# A nanobody against a Streptomyces DUF6197 family protein

Target, a DUF6197 family protein from Streptomyces: MTALLARPSAADTTRGATALVAAADLLEQEEWHPFRNPLMDAIDRAVGYVPGKGGLKAENTTLAAWDLLCLHLGCEWAGDWERQSGRTQVEVLSALRGAAKAVRG

Starting nanobody: QVQLVESGGGLVQPGGSLRLSCAASGFTSSRYSMGWFRQDPGKEREFVAALGPRGRSTAYADSVKGRFTISRDNAKNTLYLQMNNPKPEDTAVYYCARFRSYSSSSIDYGNIYWGQGTQVTVSS

Backbone model:
Amino acid sequence: MTALLARPSAADTTRGATALVAAADLLEQEEWHPFRNPLMDAIDRAVGYVPGKGGLKAENTTLAAWDLLCLHLGCEWAGDWERQSGRTQVEVLSALRGAAKAVRG
Amino acid sequence: QVQLVESGGGLVQPGGSLRLSCAASGFTSSRYSMGWFRQDPGKEREFVAALGPRGRSTAYADSVKGRFTISRDNAKNTLYLQMNNPKPEDTAVYYCARFRSYSSSSIDYGNIYWGQGTQVTVSS
Repeated sequence: MTALLARPSAADTTRGATALVAAADLLEQEEWHPFRNPLMDAIDRAVGYVPGKGGLKAENTTLAAWDLLCLHLGCEWAGDWERQSGRTQVEVLSALRGAAKAVRG
Repeated sequence: QVQLVESGGGLVQPGGSLRLSCAASGFTSSRYSMGWFRQDPGKEREFVAALGPRGRSTAYADSVKGRFTISRDNAKNTLYLQMNNPKPEDTAVYYCARFRSYSSSSIDYGNIYWGQGTQVTVSS
């Protein structure tokens, strides 16, 4: 009945969790910054998603990863979370990796 | 393909009510904010209301706070704008939009999709 907008499938969720770990690895190498190298952009890059050009699989994967992260953090927008004063790269990497691990639990 | 189709526009008397609908397809709604904008001829398009990706958070232009309510029906993939107590200055073409927002205080116009618009006319 409600399938007209895509719902995250189990496959999308699994790919999303993989993307979260890959994004953490990217940020660890490049250094995270809330404006110059934000976590949401890193997730898109880890998936290879480009707005307006990406296929549905890539789009669903990056959106699943974003959703998993926000659920893990208990927030609507991870962008607000990462921009809070005093946020550290250790916290960002832990959030990304923790959100991925929670999928397995 | 992303599609946004507005409906429900028309003529309404001041103090009445009107509900606009936006049928959405071709994207996963849980990652995108959706909203309503409006435009008079010869003027810039104006923000009216937005709903966060999970439907928990809303934002409104000061001019419509307390009178308009944004909502969505996930079962029908439809965004609504309930216009209560409309005023003549609310007369405009209303556009549904889907956009990414990575924070509660910003709109990412870089990947915005617009509907074709629906006319609302509030008689004086």

The site combined a helical face of the target, bearing Asp44, Glu59, Leu63, Trp66 and Asp67, with its N-terminal stretch and the segment from Glu76 to Arg83. All three of the nanobody's binding loops, CDR1, CDR2 and CDR3, reached it. Residues are numbered sequentially along each chain, without an antibody numbering scheme. Every structure here was predicted, and every verdict came from scoring those models rather than measuring binding.

## CDR1 and its surroundings

The first mutant had glutamate in place of Arg31, which lay against the target's Leu63 and Asp67. It was inferior by the score, and the starting design remained the running best. The mutant could not be placed reliably on the target; a negative charge beside Asp67 was probably unwelcome.

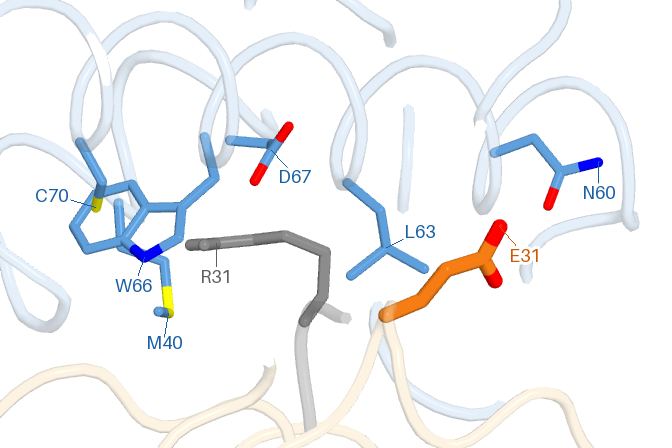
Glutamate in place of binder Arg31 near target Leu63 and Asp67, with the old side chain gray, the new one orange and target residues blue. Dashes in these pictures mark polar contacts in a single prediction; only those that persist from model to model count as bonds in the text.

Valine was tried in place of Thr28, which only grazed the target's Ala6. This mutant scored as superior and became the running best. Val28 rested against the target's Ala6, Arg7 and Pro8, suggesting that exchanging a hydroxyl for a methyl group suited this largely nonpolar stretch.

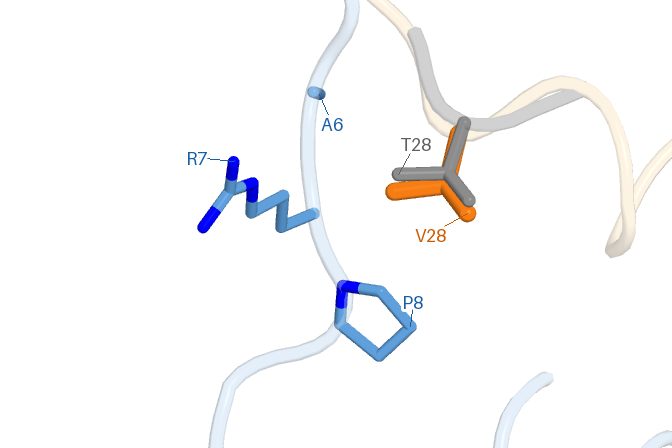
Valine in place of binder Thr28 beside target Ala6, Arg7 and Pro8, with the old binder superimposed on the new pose.

Two swaps came together: isoleucine in place of Arg31, which touched the target's Leu63, Ala64 and Asp67, and methionine in place of CDR3's Ser101, which hydrogen-bonded to the target's Trp77. The pair was far superior by the score, and both were carried forward. Ile31 sat among target Pro8, Leu63 and Asp67, Met101 leaned on Trp77, and the binder's Ser30 gained a hydrogen bond to the backbone of target Ala6. Both new side chains plausibly matched their hydrophobic neighbours, but neither could be credited separately.

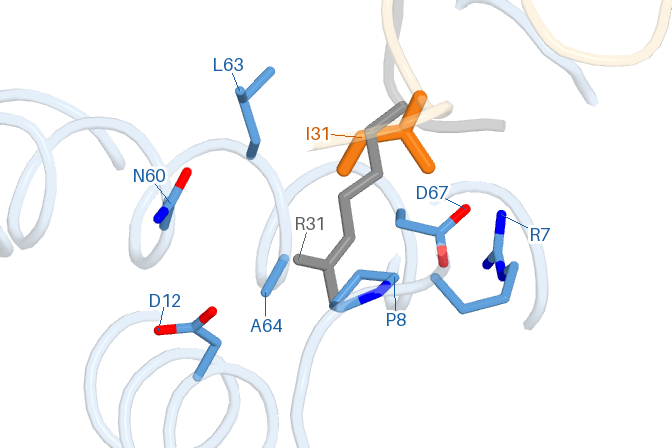
Isoleucine in place of binder Arg31 among target Pro8, Leu63 and Asp67.

## CDR2 and CDR3 around Glu76 to Arg83

Tryptophan was put in place of Tyr102, which contacted the target's Met40 and Trp66 and made a backbone-to-backbone hydrogen bond with its Gly79. The score was essentially unchanged, so the running best stood. Trp102 kept Met40 and the backbone bond but left Trp66; the larger ring apparently added nothing useful.

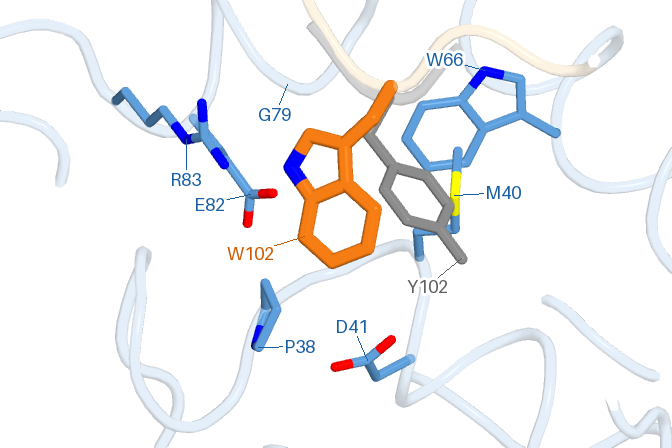
Tryptophan in place of binder Tyr102 near target Met40, Trp66 and Gly79.

The next mutant carried glycine in place of Pro53, a CDR2 residue resting on the target's Glu76. It scored about level with the running best and was not retained. The Gly53 backbone hydrogen-bonded to Glu76, while the binder's Ser30 lost a bond to target Ala6, so gains and losses may have cancelled.

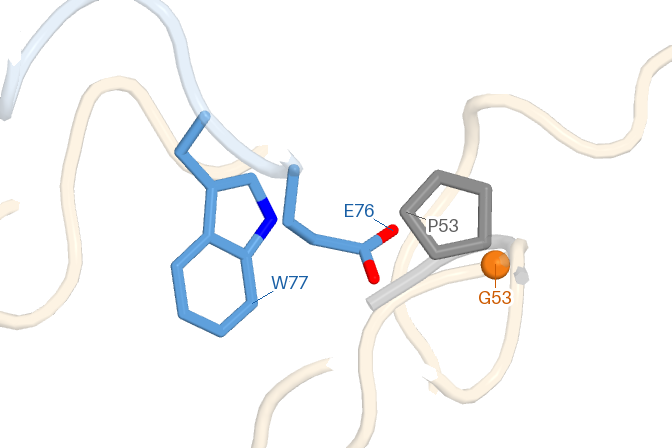
Glycine in place of binder Pro53 beside target Glu76 and Trp77.

Histidine in place of Arg100 was combined with alanine in place of Ser103. The arginine had formed a salt bridge with the target's Asp44 and lain along its Tyr49, Leu63 and Trp66; the serine had touched target Gly79 and Asp80 and hydrogen-bonded to Arg83. Far inferior by the score, the mutant was discarded. No dependable binding position emerged. Histidine is shorter than arginine and mostly uncharged, and alanine lacks a hydroxyl, so either swap could have removed a polar anchor.

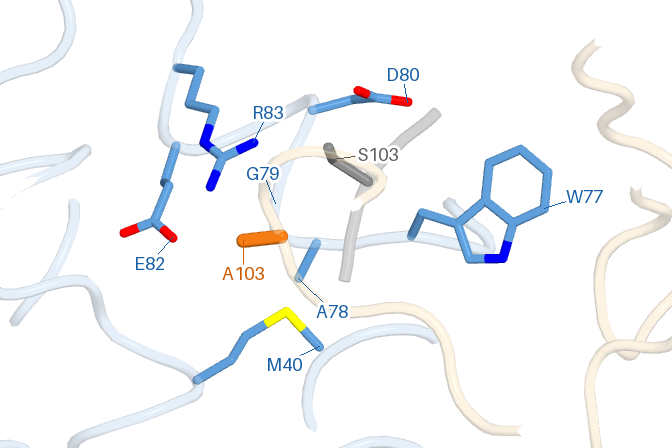
Alanine in place of binder Ser103 near target Gly79, Asp80 and Arg83, with the mutant superimposed on the earlier pose.

Glycine was then tested in place of Arg56, whose backbone hydrogen-bonded to the target's Glu76. The score hardly moved, and the running best kept its arginine. Gly56 made the same bond, which suggested that the main chain did the useful work here.

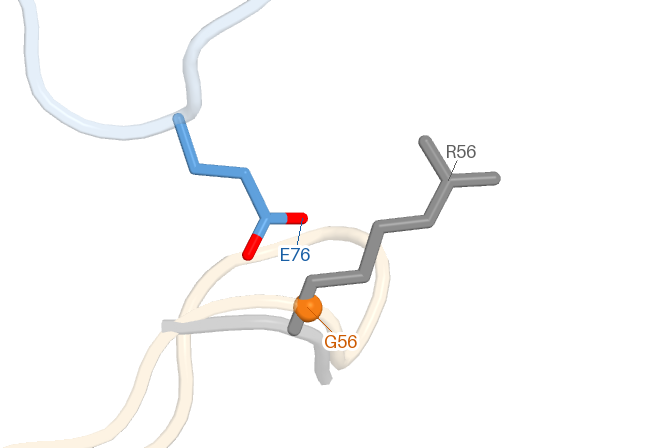
Glycine in place of binder Arg56 beside target Glu76.

Next door, aspartate went in place of Ser57, which touched the target's Glu76 and Trp77 and bonded to Glu76 through its backbone. This mutant was comparable by the score and was set aside. Asp57 preserved those contacts while bringing a like charge close to Glu76. Any repulsion seemed small, perhaps because the carboxylate could face solvent.

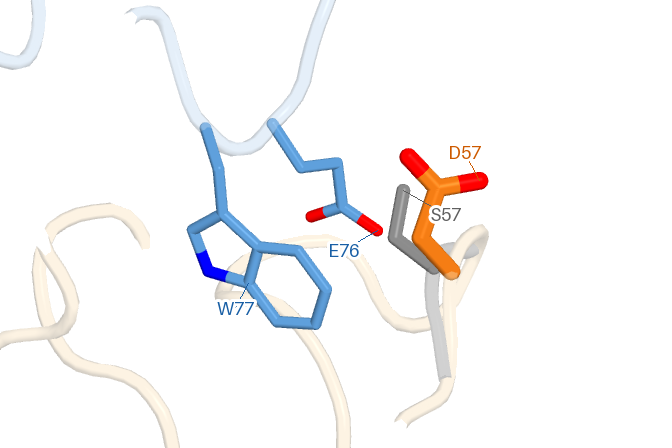
Aspartate in place of binder Ser57 beside target Glu76 and Trp77.

Aspartate was also tried in place of Ser104, which lay against the target's Trp77 and hydrogen-bonded to its Asp80 through both backbone and side chain. The result was far inferior by the score, leaving the running best intact. The complex could not be modelled with confidence. The swap had probably replaced a hydrogen-bond donor with a group that Asp80 repelled.

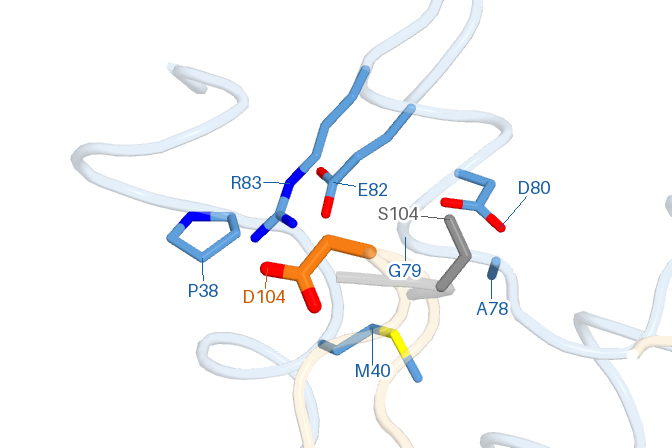
Aspartate in place of binder Ser104 near target Asp80 and Arg83, with the mutant superimposed on the earlier pose.

Another mutant had serine in place of the binder's Gly52, which made only glancing contact with the target's Glu76 and Trp77. The score rated it superior, and it took over as the running best. Ser52 nestled against both residues and hydrogen-bonded to Glu76; elsewhere, the binder's Arg98 gained a salt bridge with target Glu59. A small hydroxyl-bearing side chain seemed to fill unused space while giving the acid a partner.

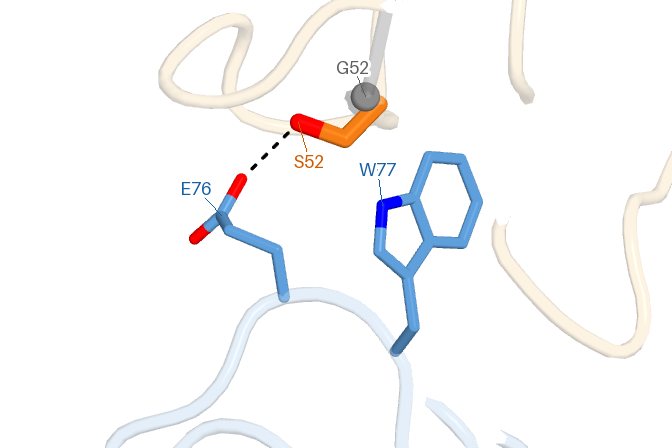
Serine in place of binder Gly52 beside target Glu76 and Trp77.

## The helical face and its borders

Tyrosine was introduced in place of Arg100, still paired with the target's Asp44 and lying along its Tyr49, Leu63 and Trp66. This mutant proved far inferior by the score and was dropped. Tyr100 touched Leu63 and Trp66 and even hydrogen-bonded to the latter, but the salt bridge and the Tyr49 contact were gone. Together with the histidine-bearing mutant, this suggested that a ring could not substitute for a long, positive side chain.

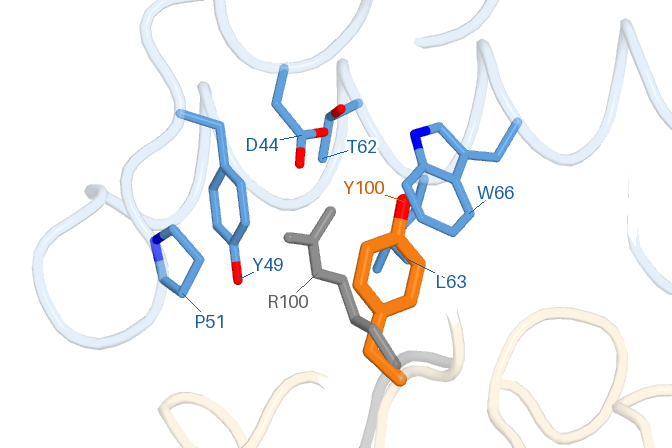
Tyrosine in place of binder Arg100 near target Asp44, Tyr49, Leu63 and Trp66.

Arginine returned in place of Ile31, which touched the target's Pro8, Leu63 and Asp67, alongside valine in place of Ser104, the partner of target Trp77 and Asp80. By the score the combination was far inferior, and neither swap was kept. Arg31 retained the isoleucine's contacts, added target Ala64 and hydrogen-bonded to target Thr13, but the binder's Ser30 lost its bonds to Ala6. Val104 gave up Trp77 and the side-chain bond to Asp80. Either disturbance could have contributed.

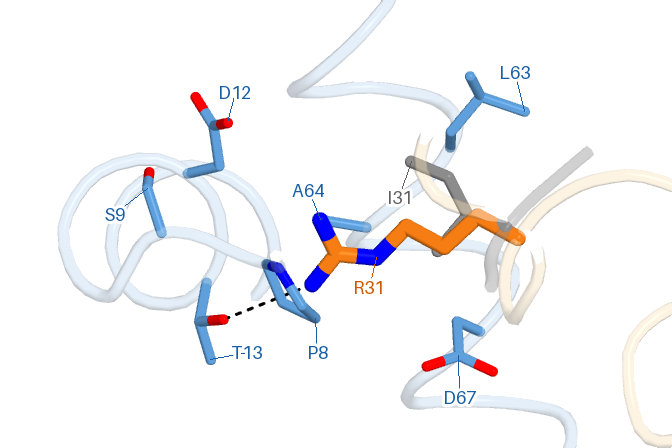
Arginine in place of binder Ile31 near target Pro8, Thr13, Leu63 and Asp67.

A further mutant paired tyrosine in place of Arg56, which touched and backbone-bonded to the target's Glu76, with lysine in place of Tyr102, which met target Trp66 and bonded to the Gly79 backbone. It came out inferior by the score, and the running best held. Both new residues merely brushed the target, and their backbone bonds had disappeared. The tolerated Gly56 and Trp102 had preserved those bonds, so their loss was a plausible cause, though the blame could not be divided.

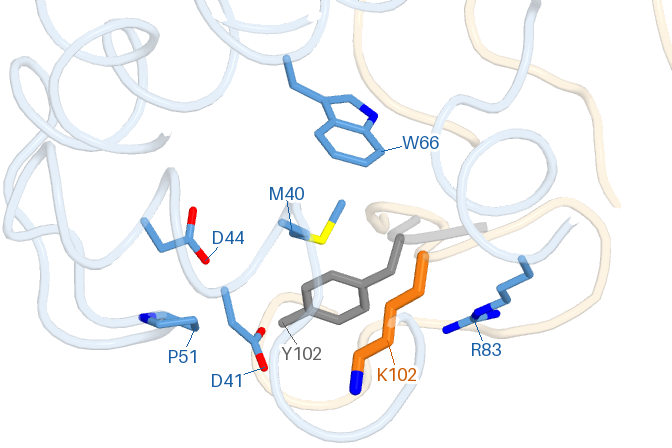
Lysine in place of binder Tyr102 near target Met40, Trp66 and Arg83.

Late in CDR3, tyrosine was tried in place of Asn111, which hydrogen-bonded to the target's Tyr49 and Glu59. The score judged it inferior, so asparagine stayed. Tyr111 lay against target Gly54 and Glu59 and bonded to the Gly54 backbone, but lost the original hydrogen bonds. The compact amide probably fitted its polar partners better than the bulky ring.

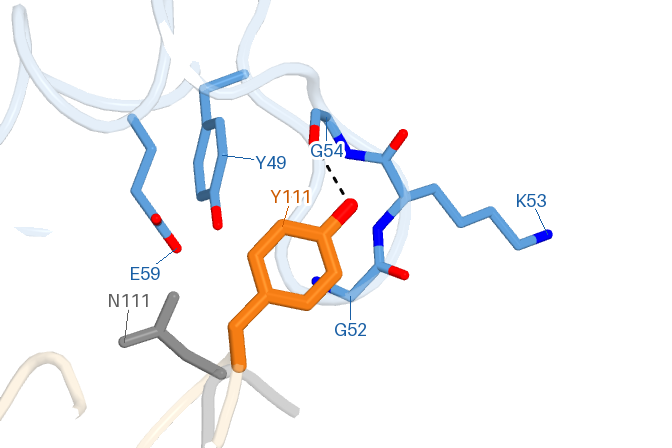
Tyrosine in place of binder Asn111 near target Tyr49, Gly54 and Glu59.

In CDR1, lysine was put in place of Phe27, which scarcely reached the target's Ala6. There was no appreciable difference by the score, and the swap was not adopted. Lys27 made no lasting contact with the target, consistent with a peripheral position.

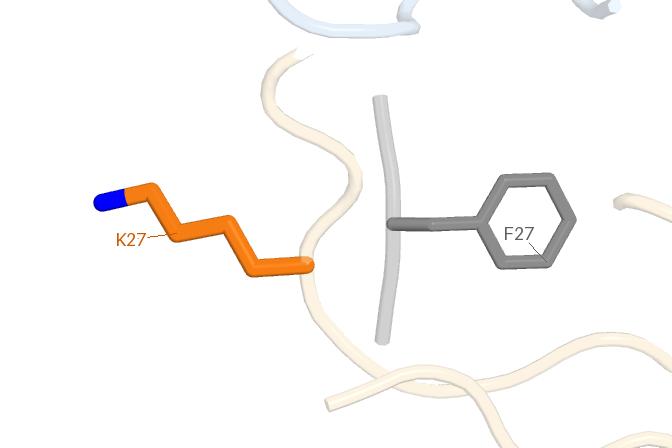
Lysine in place of binder Phe27, with the old binder superimposed on the new pose and no target residue near enough to draw.

Valine in place of Ser104 was also examined alone, at the serine's contact with the target's Trp77 and hydrogen bonds to its Asp80. The mutant was far inferior by the score and was not kept. Val104 touched both residues and retained the backbone bond, but had no hydroxyl to offer Asp80. This swap could therefore have accounted for the earlier double mutant's decline without any harm from Arg31. Like the aspartate result, it pointed to the hydroxyl as the important feature.

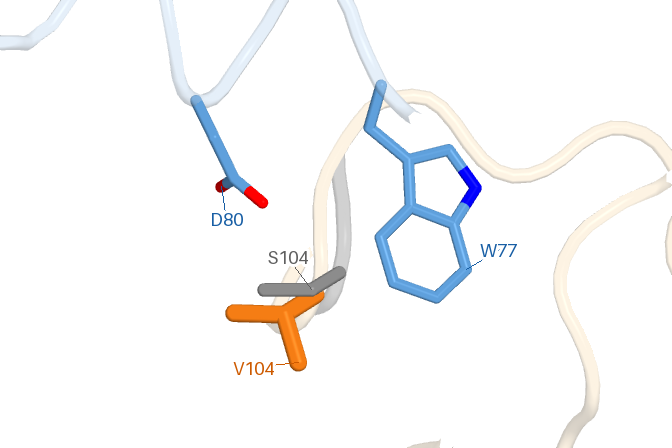
Valine in place of binder Ser104 beside target Trp77 and Asp80.

## The interface as a whole

The best design overall carried Val28, Ile31, Ser52 and Met101. It was far superior to the starting nanobody by the score, and its interface was predicted with confidence.

Final nanobody: QVQLVESGGGLVQPGGSLRLSCAASGFVSSIYSMGWFRQDPGKEREFVAALSPRGRSTAYADSVKGRFTISRDNAKNTLYLQMNNPKPEDTAVYYCARFRMYSSSSIDYGNIYWGQGTQVTVSS

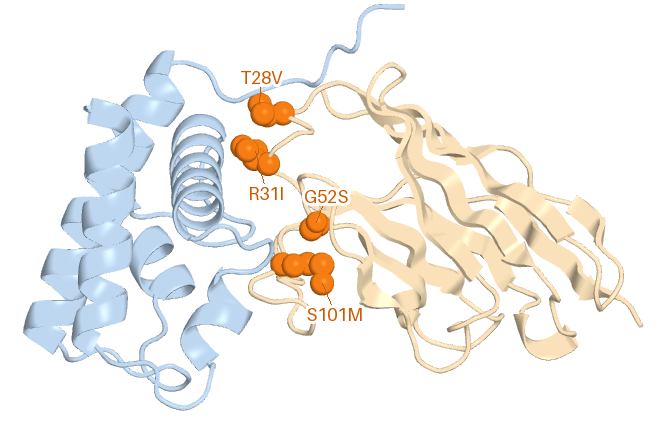
The final complex, with the target pale blue, the binder pale orange and the side chains that differ from the start as orange spheres.

The predictions favored a binder that answered this target's acids with precisely placed partners. The clearest cases were the binder's Arg100, long and positive, reaching target Asp44, and its Ser104, offering a small hydroxyl to Asp80. Binder Ser52 at target Glu76 and Asn111 between Tyr49 and Glu59 followed the same pattern. Salt bridges from binder Arg54 to Asp67 and Arg98 to Glu59 were also modelled, though never tested by a swap.

Nonpolar side chains were favored beside the target's hydrophobic patches: binder Val28 near Pro8 and, as a pair, Ile31 at Leu63 and Met101 at Trp77. An aromatic residue suited binder position 102, with its backbone bonded to target Gly79, while positions 27, 53, 56 and 57 allowed some latitude. The predictions argued against acids at binder positions 31 and 104, and against trading the polar contacts at 100, 104 or 111 for extra bulk or nonpolar surface.